Interviewer: The target is a YcfA-like protein from Cyanobacteriota: MTKLTKLVKRFLSEPSELRFSEVYSLLNAFGYQEIRSSGSHHIFRNAQGQNLVVPKTGGKMVKRTYIKQIVYFLELEKWYAEHQDET

The starting nanobody is: EVQLVESGGGLVQPGGSLTLSCAASGFTLSNYTVAWYRQAPGKKRELVAGVPNDELLAYMDSVKGRFTISRDNAKNSVYLQMNSLRAEDTAVYYCAARSIDDRGKEYWGQGTLVTVSS

Backbone model:
């Protein structure tokens, strides 16, 4: 299992929180780069001009609500299924 | 019975405005992440804007400042206000709702056509 596939699996478990650095790494791997932050809100953009706003809590953490939304908007469940096999 | 129903599509002139509605029945939208997608003929469906809750916003650059998404939990509805419409906005617009608590629970409307004719 690759480093990226392990990180996606952690997102799919929808934990109560993840470190912002982990969210940053996942988003970068999916082509999103942080373009701006305002207070606790970090804005990421991909090459297609799609934007995701990621609120950071406690200065370092991202809460489950936002982890779930990242899972949804990036379609991580479909990505994980595609990277597991040809079945 | 669970339904999402889009309405408000139609033919408009460039520069015009439309408000799309997405009304849910059989479930409560406040527990769902709601997003608007669009699909033009011969193109892949693309995310337009999302209102997962009060803080997380997903959107396209090309609609920023022109489209505003809003949620009215009392009416169990989500709206997409589209201003300054362009020919490139011509597409079938879909509303989708995904459960915050149950990742496998996702609902889609049948779509509403928006045609921007120059």

Designer: Every structure and binding outcome here is computed rather than measured.

Interviewer: Numbering sequentially along each chain, the first swap is Y59I in the binder's CDR2 loop. The starting design has no reliable pose, so Y59 has no known partners. Is this bad news for predicted binding?

Designer: Yes, it is. The candidate also lacks a reliable pose, so contacts cannot explain the drop.

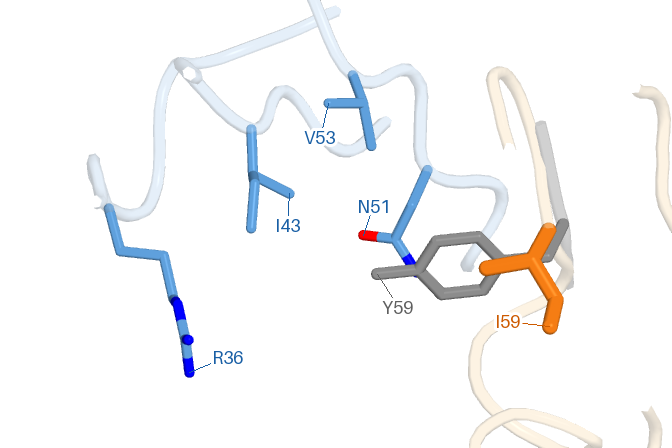
Y59I near target R36, I43, N51 and V53, with the old side chain gray, the new one orange and target residues blue. Each close-up shows one of several predicted models, with close polar atoms joined by dashes; the text follows the consensus of the predictions, so the two can differ.

Interviewer: Describe the change in predicted affinity from A58F, at the neighboring CDR2 position, whose partners are also unknown.

Designer: It falls. The aromatic ring adds bulk, but where it lands is uncertain.

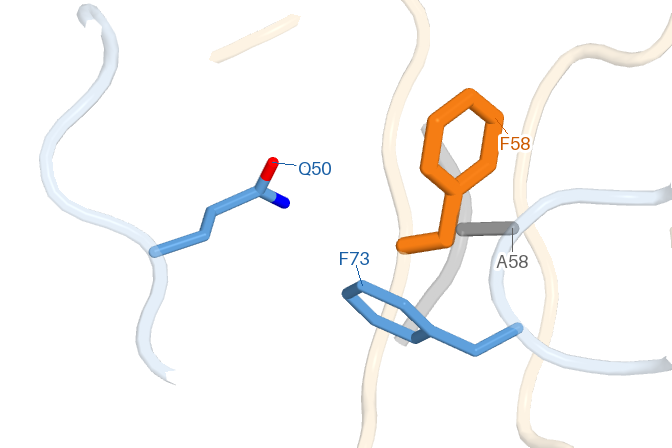
A58F near target Q50 and F73, with the old binder laid onto the new pose.

Interviewer: T33N changes a CDR1 threonine with no established contacts. Is it predicted to bind less well than the baseline?

Designer: Yes, less well. Both side chains are polar, and the pose is too uncertain to suggest a cause.

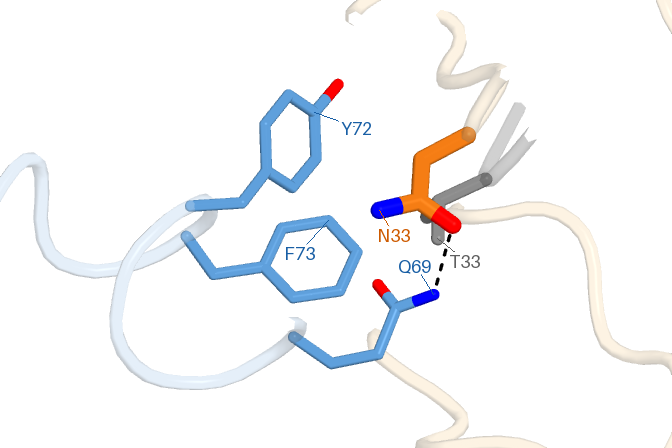
T33N near target Q69, Y72 and F73.

Interviewer: Does E106K, at a CDR3 glutamate whose partners are equally unclear, reduce predicted affinity?

Designer: Yes, it reduces it. The charge reverses, but there is no dependable pose in which to interpret that.

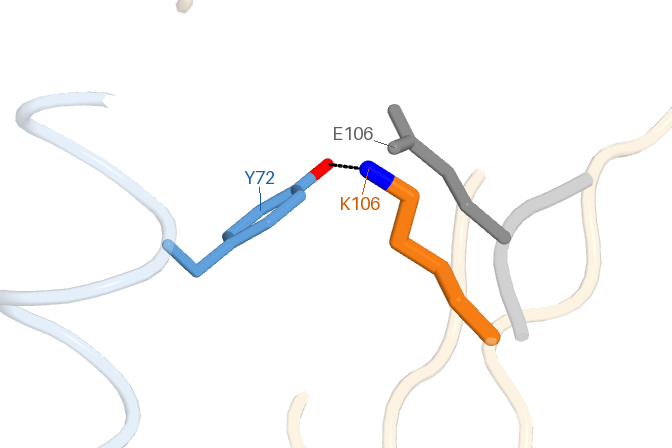
E106K near target Y72.

Interviewer: Does Y59T, back at the unplaced CDR2 tyrosine, sacrifice predicted binding strength?

Designer: Yes, strength is lost, again with no structural explanation. The starting design remains the baseline.

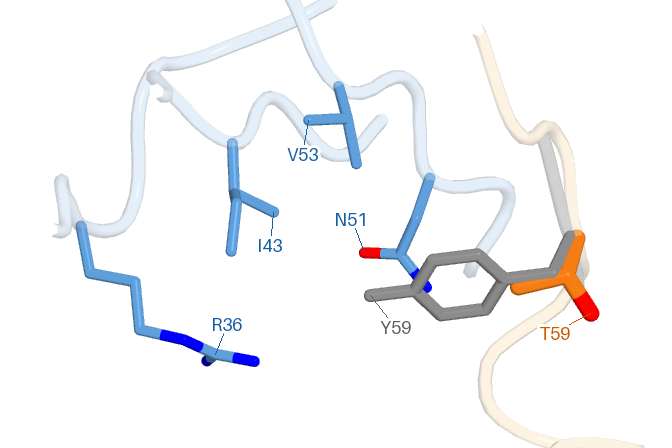
Y59T near target R36, I43, N51 and V53.

Interviewer: P52L replaces a CDR2 proline with no assigned contacts. Is that bad news for predicted binding?

Designer: No, it's good news, and P52L joins the baseline. A credible pose appears, with binder L52 just grazing target T65. So light a contact hardly explains the gain. Removing proline may let the loop take a more suitable shape, which leucine may help support.

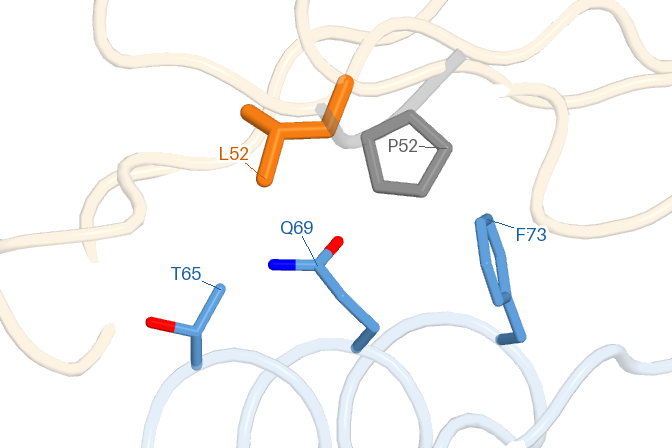
P52L near target T65, Q69 and F73.

Interviewer: Binder L56, in CDR2, only brushes target V53. Describe the change in predicted affinity from L56W.

Designer: It falls sharply, and the pose becomes unreliable. Tryptophan may be too large for this part of the loop.

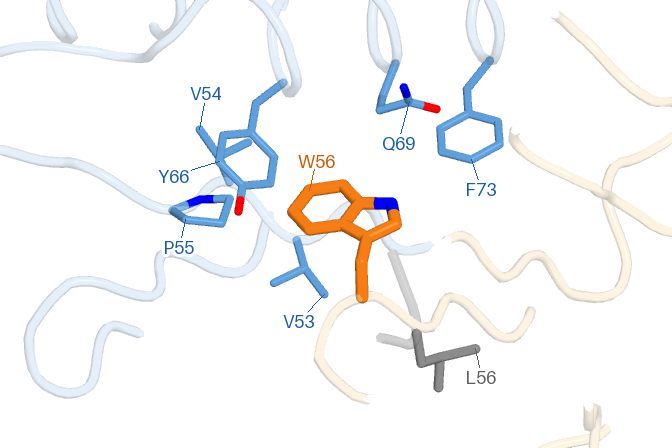
L56W laid onto the earlier design's pose, near target V53, P55, Y66, Q69 and F73.

Interviewer: L52S replaces the binder leucine that grazes target T65. Is it predicted to bind less well than the baseline?

Designer: Yes, far less well, and no trustworthy pose remains. Simply removing proline is therefore not enough. Leucine's size or hydrophobic character probably matters too.

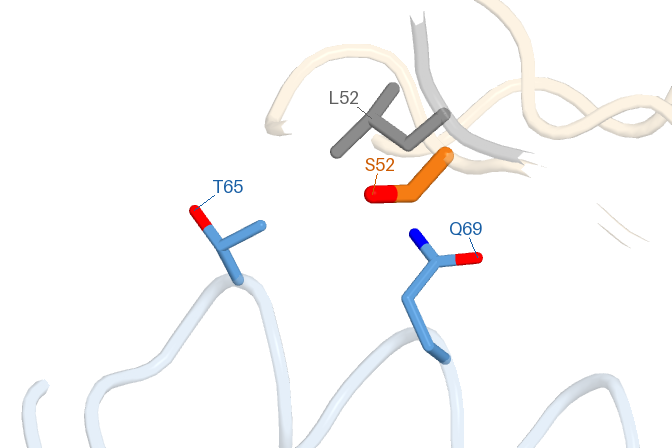
L52S near target T65 and Q69.

Interviewer: Binder A35, in CDR1, rests against target Y72. Does A35Y reduce predicted affinity?

Designer: No, it leaves it about as is, and the swap is not kept. The tyrosine still meets target Y72 and hydrogen-bonds to target Q69. Binder Y37 gains a hydrogen bond to target Y72, and binder R103 a salt bridge with target E77. The cost of fitting a large ring may cancel those gains.

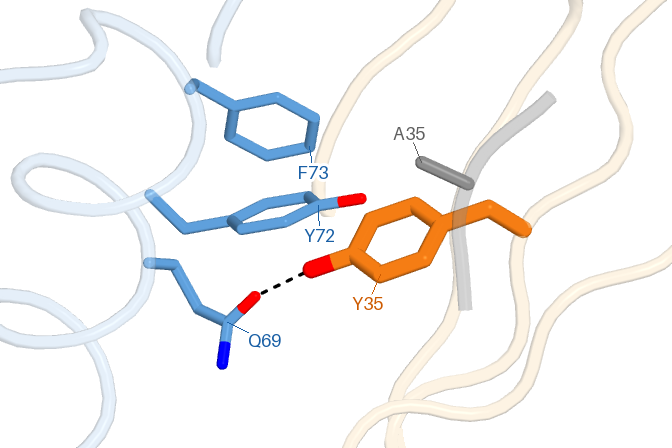
A35Y near target Q69, Y72 and F73.

Interviewer: Does A35V, at that same alanine against target Y72, sacrifice predicted binding strength?

Designer: No, strength improves, and the baseline becomes P52L+A35V. Valine keeps that packing, binder Y37 hydrogen-bonds to target Y72, and binder R103 packs against target E77 and forms a salt bridge with it. A compact hydrophobic side chain may fill the space better than alanine without crowding it.

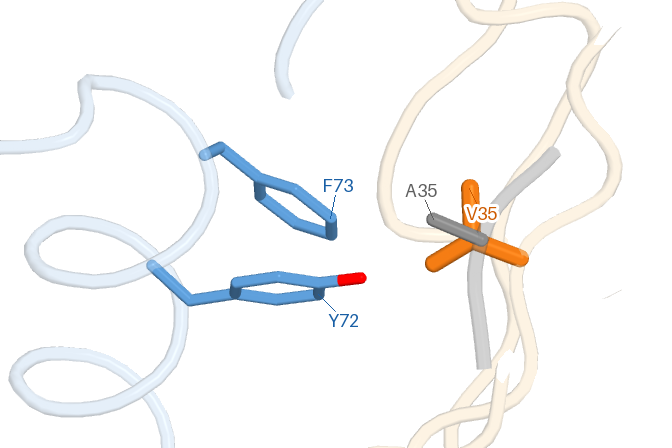
A35V near target Y72 and F73.

Interviewer: V35M replaces the valine now lying against target Y72. Is that bad news for predicted binding?

Designer: Yes, it is. Methionine reaches both target Y72 and F73, but binder L57 loses its packing against F73. The longer side chain may displace a useful neighbor, so valine stays.

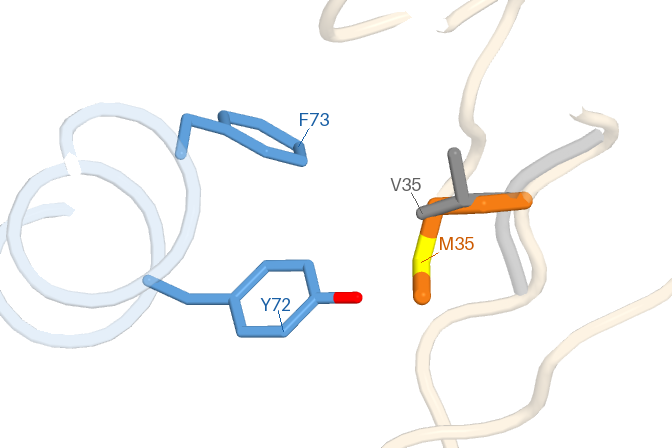
V35M near target Y72 and F73.

Interviewer: In this baseline, binder E106 makes glancing contact with target Y72. Describe the change in predicted affinity from E106K here.

Designer: It rises, making P52L+A35V+E106K the baseline. The lysine only skims target E77. Binder T33 gains packing against target Y72 and F73, and binder L52 against target Q69, while binder Y37 loses its hydrogen bond to target Y72. A positive charge plausibly suits the acidic E77 better than a negative one. The same swap hurts the starting design, so its benefit may depend on an already settled pose.

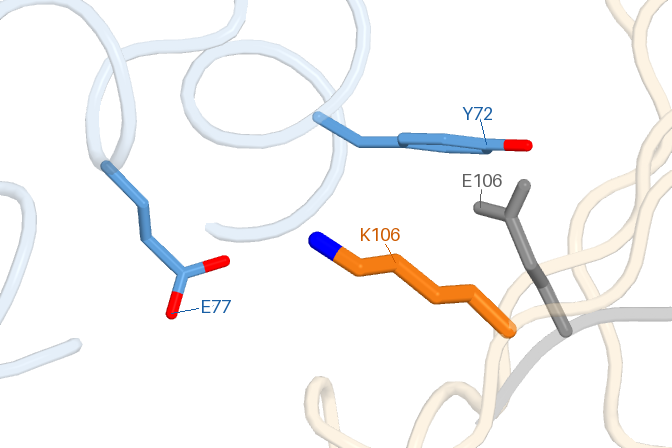
E106K near target Y72 and E77.

Interviewer: Binder Y59 now lies against target N51 and hydrogen-bonds to it through the backbone. Is Y59T predicted to bind less well than this baseline?

Designer: Yes, far less well. Threonine keeps the backbone pairing and hydrogen-bonds to N51, but no longer packs against it. Packing also disappears between binder L52 and target Q69, and between binder E55 and target Y66. The ring probably helps seat the whole of CDR2.

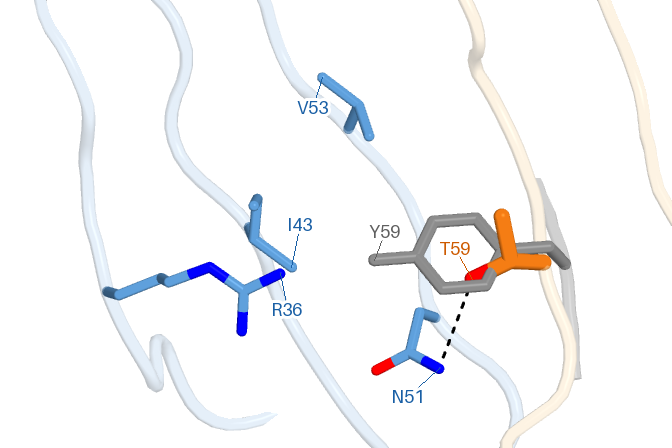
Y59T near target R36, I43, N51 and V53.

Interviewer: Binder T33 hydrogen-bonds to target Q69 and nestles against Q69, Y72 and F73 on that helix. Does T33L reduce predicted affinity?

Designer: Yes, greatly. Leucine keeps the aromatic contacts but loses those with Q69. Binder Y37 regains its bond to target Y72, yet binder L52, E55 and L57 lose packing against target Q69, Y66 and F73, respectively. Leucine has no hydroxyl, and its bulk may push CDR2 off the helix.

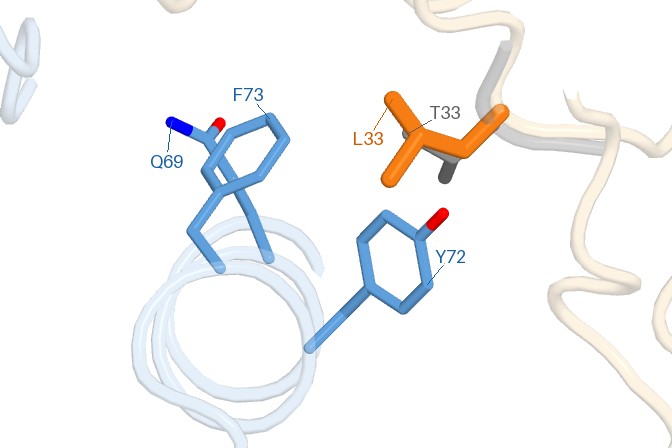
T33L near target Q69, Y72 and F73.

Interviewer: Does T33Y, replacing that same threonine bonded to target Q69, sacrifice predicted binding strength?

Designer: Yes, a great deal. Tyrosine hydrogen-bonds to the backbone of target T65 and lies against target T65, K68 and Q69. Binder L52 shifts from target Q69 to T65, while binder V35 and L57 lose their packing against target Y72 and F73, respectively. A hydroxyl on so long a side chain apparently cannot stand in for threonine's.

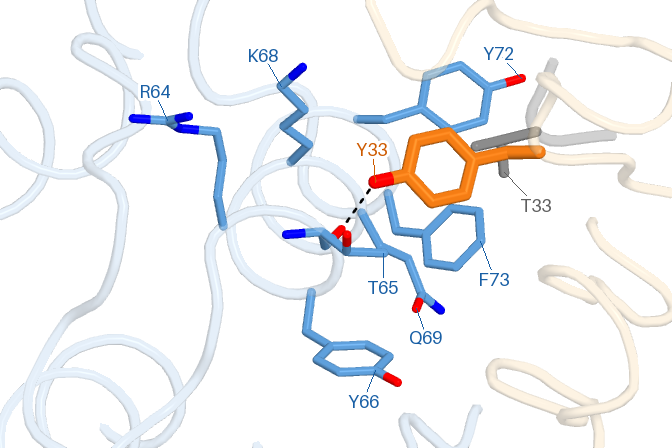
T33Y near target T65, K68, Q69, Y72 and F73.

Interviewer: L56I changes the binder leucine that brushes target V53. Is that bad news for predicted binding?

Designer: Yes, it is. Isoleucine touches V53 just as lightly, but binder E55 loses its packing against target Y66. As with tryptophan, the problem may be loop shape, here disturbed by branching close to the backbone.

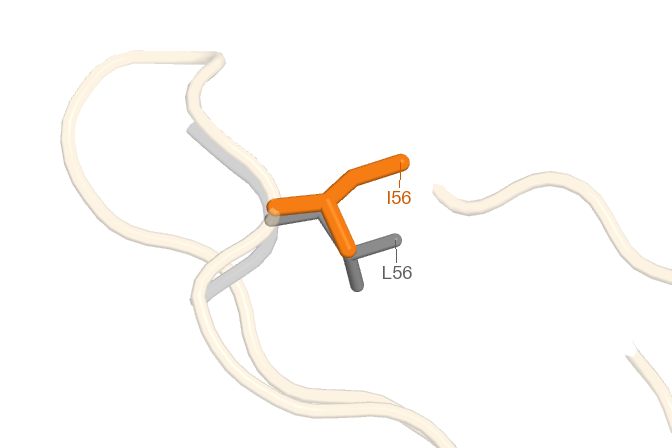
L56I, with no target residue close enough to be drawn.

Interviewer: Binder R98, in CDR3, leans on target Y72 and forms a salt bridge with target E77. Describe the change in predicted affinity from R98I.

Designer: It falls steeply. Isoleucine keeps the Y72 contact but cannot form the salt bridge. The backbones of binder S99 and D102 gain hydrogen bonds to target K68, and binder K106 settles against target Y72. However, binder T33 loses its packing against target Y72 and F73, and binder L47 its backbone hydrogen bond to target Q50. Arginine's charge probably helps hold the binder in position.

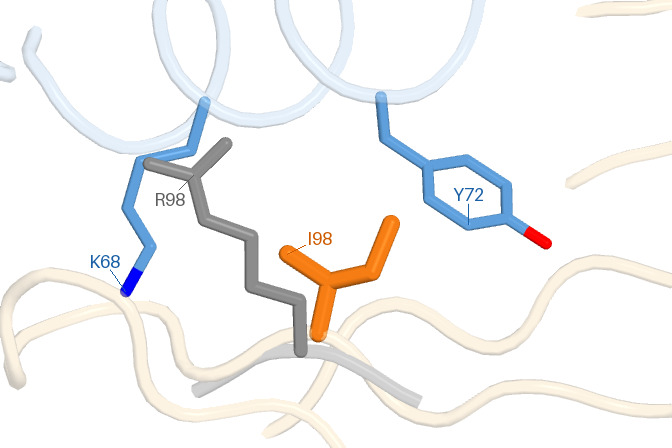
R98I near target K68 and Y72, with the old binder laid onto the new pose.

Interviewer: Y59S replaces the tyrosine that packs and pairs backbones with target N51. Is it predicted to bind less well than the baseline?

Designer: Yes, far less well, and the pose is no longer dependable. Isoleucine, threonine and serine all fall short of tyrosine here, suggesting that its broad ring matters.

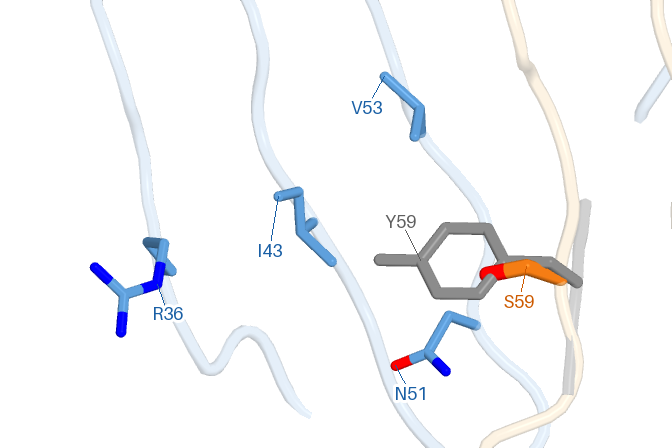
Y59S near target R36, I43, N51 and V53.

Interviewer: Which candidate is best overall?

Designer: P52L+A35V+E106K, which has a confidently modelled interface and is predicted to bind far better than the start: EVQLVESGGGLVQPGGSLTLSCAASGFTLSNYTVVWYRQAPGKKRELVAGVLNDELLAYMDSVKGRFTISRDNAKNSVYLQMNSLRAEDTAVYYCAARSIDDRGKKYWGQGTLVTVSS

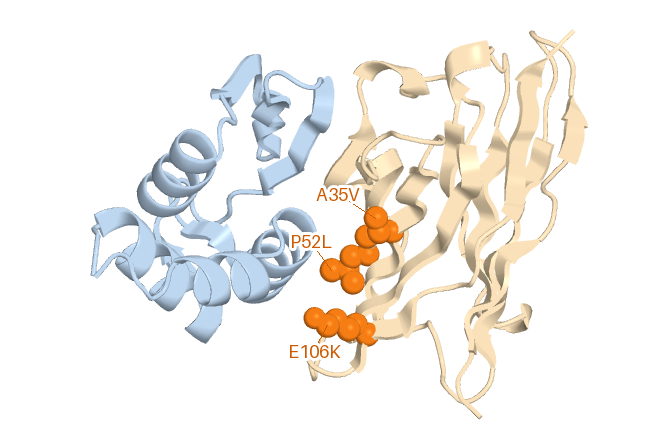
The final complex, with the target pale blue, the binder pale orange and the side chains changed by P52L+A35V+E106K as orange spheres.

Interviewer: What does this target want from a binder?

Designer: Along the target's strand, the predictions favor backbone pairing, with binder L57, Y59 and D61 meeting target V53, N51 and G49, respectively. Tyrosine is preferred at binder position 59, and the acidic D61 adds a salt bridge to target R45.

Against the helix bearing target Q69, Y72 and F73, they favor a close fit from the binder: a small hydrogen-bonding threonine at 33, a compact hydrophobic valine at 35, and leucines at 52 and 57. Binder L47 and A58 also cover target F73, and binder E55 hydrogen-bonds to target Y66.

Around target E77, they favor positive charge. Binder R98 and R103 form salt bridges with it, R103 also reaches target E14, and lysine at binder position 106 helps once the other two swaps are present.

They argue against bulk at binder position 33, going larger than valine at 35, proline or serine at 52, shrinking Y59, removing the charge of R98, or replacing L56, even though it scarcely meets the target.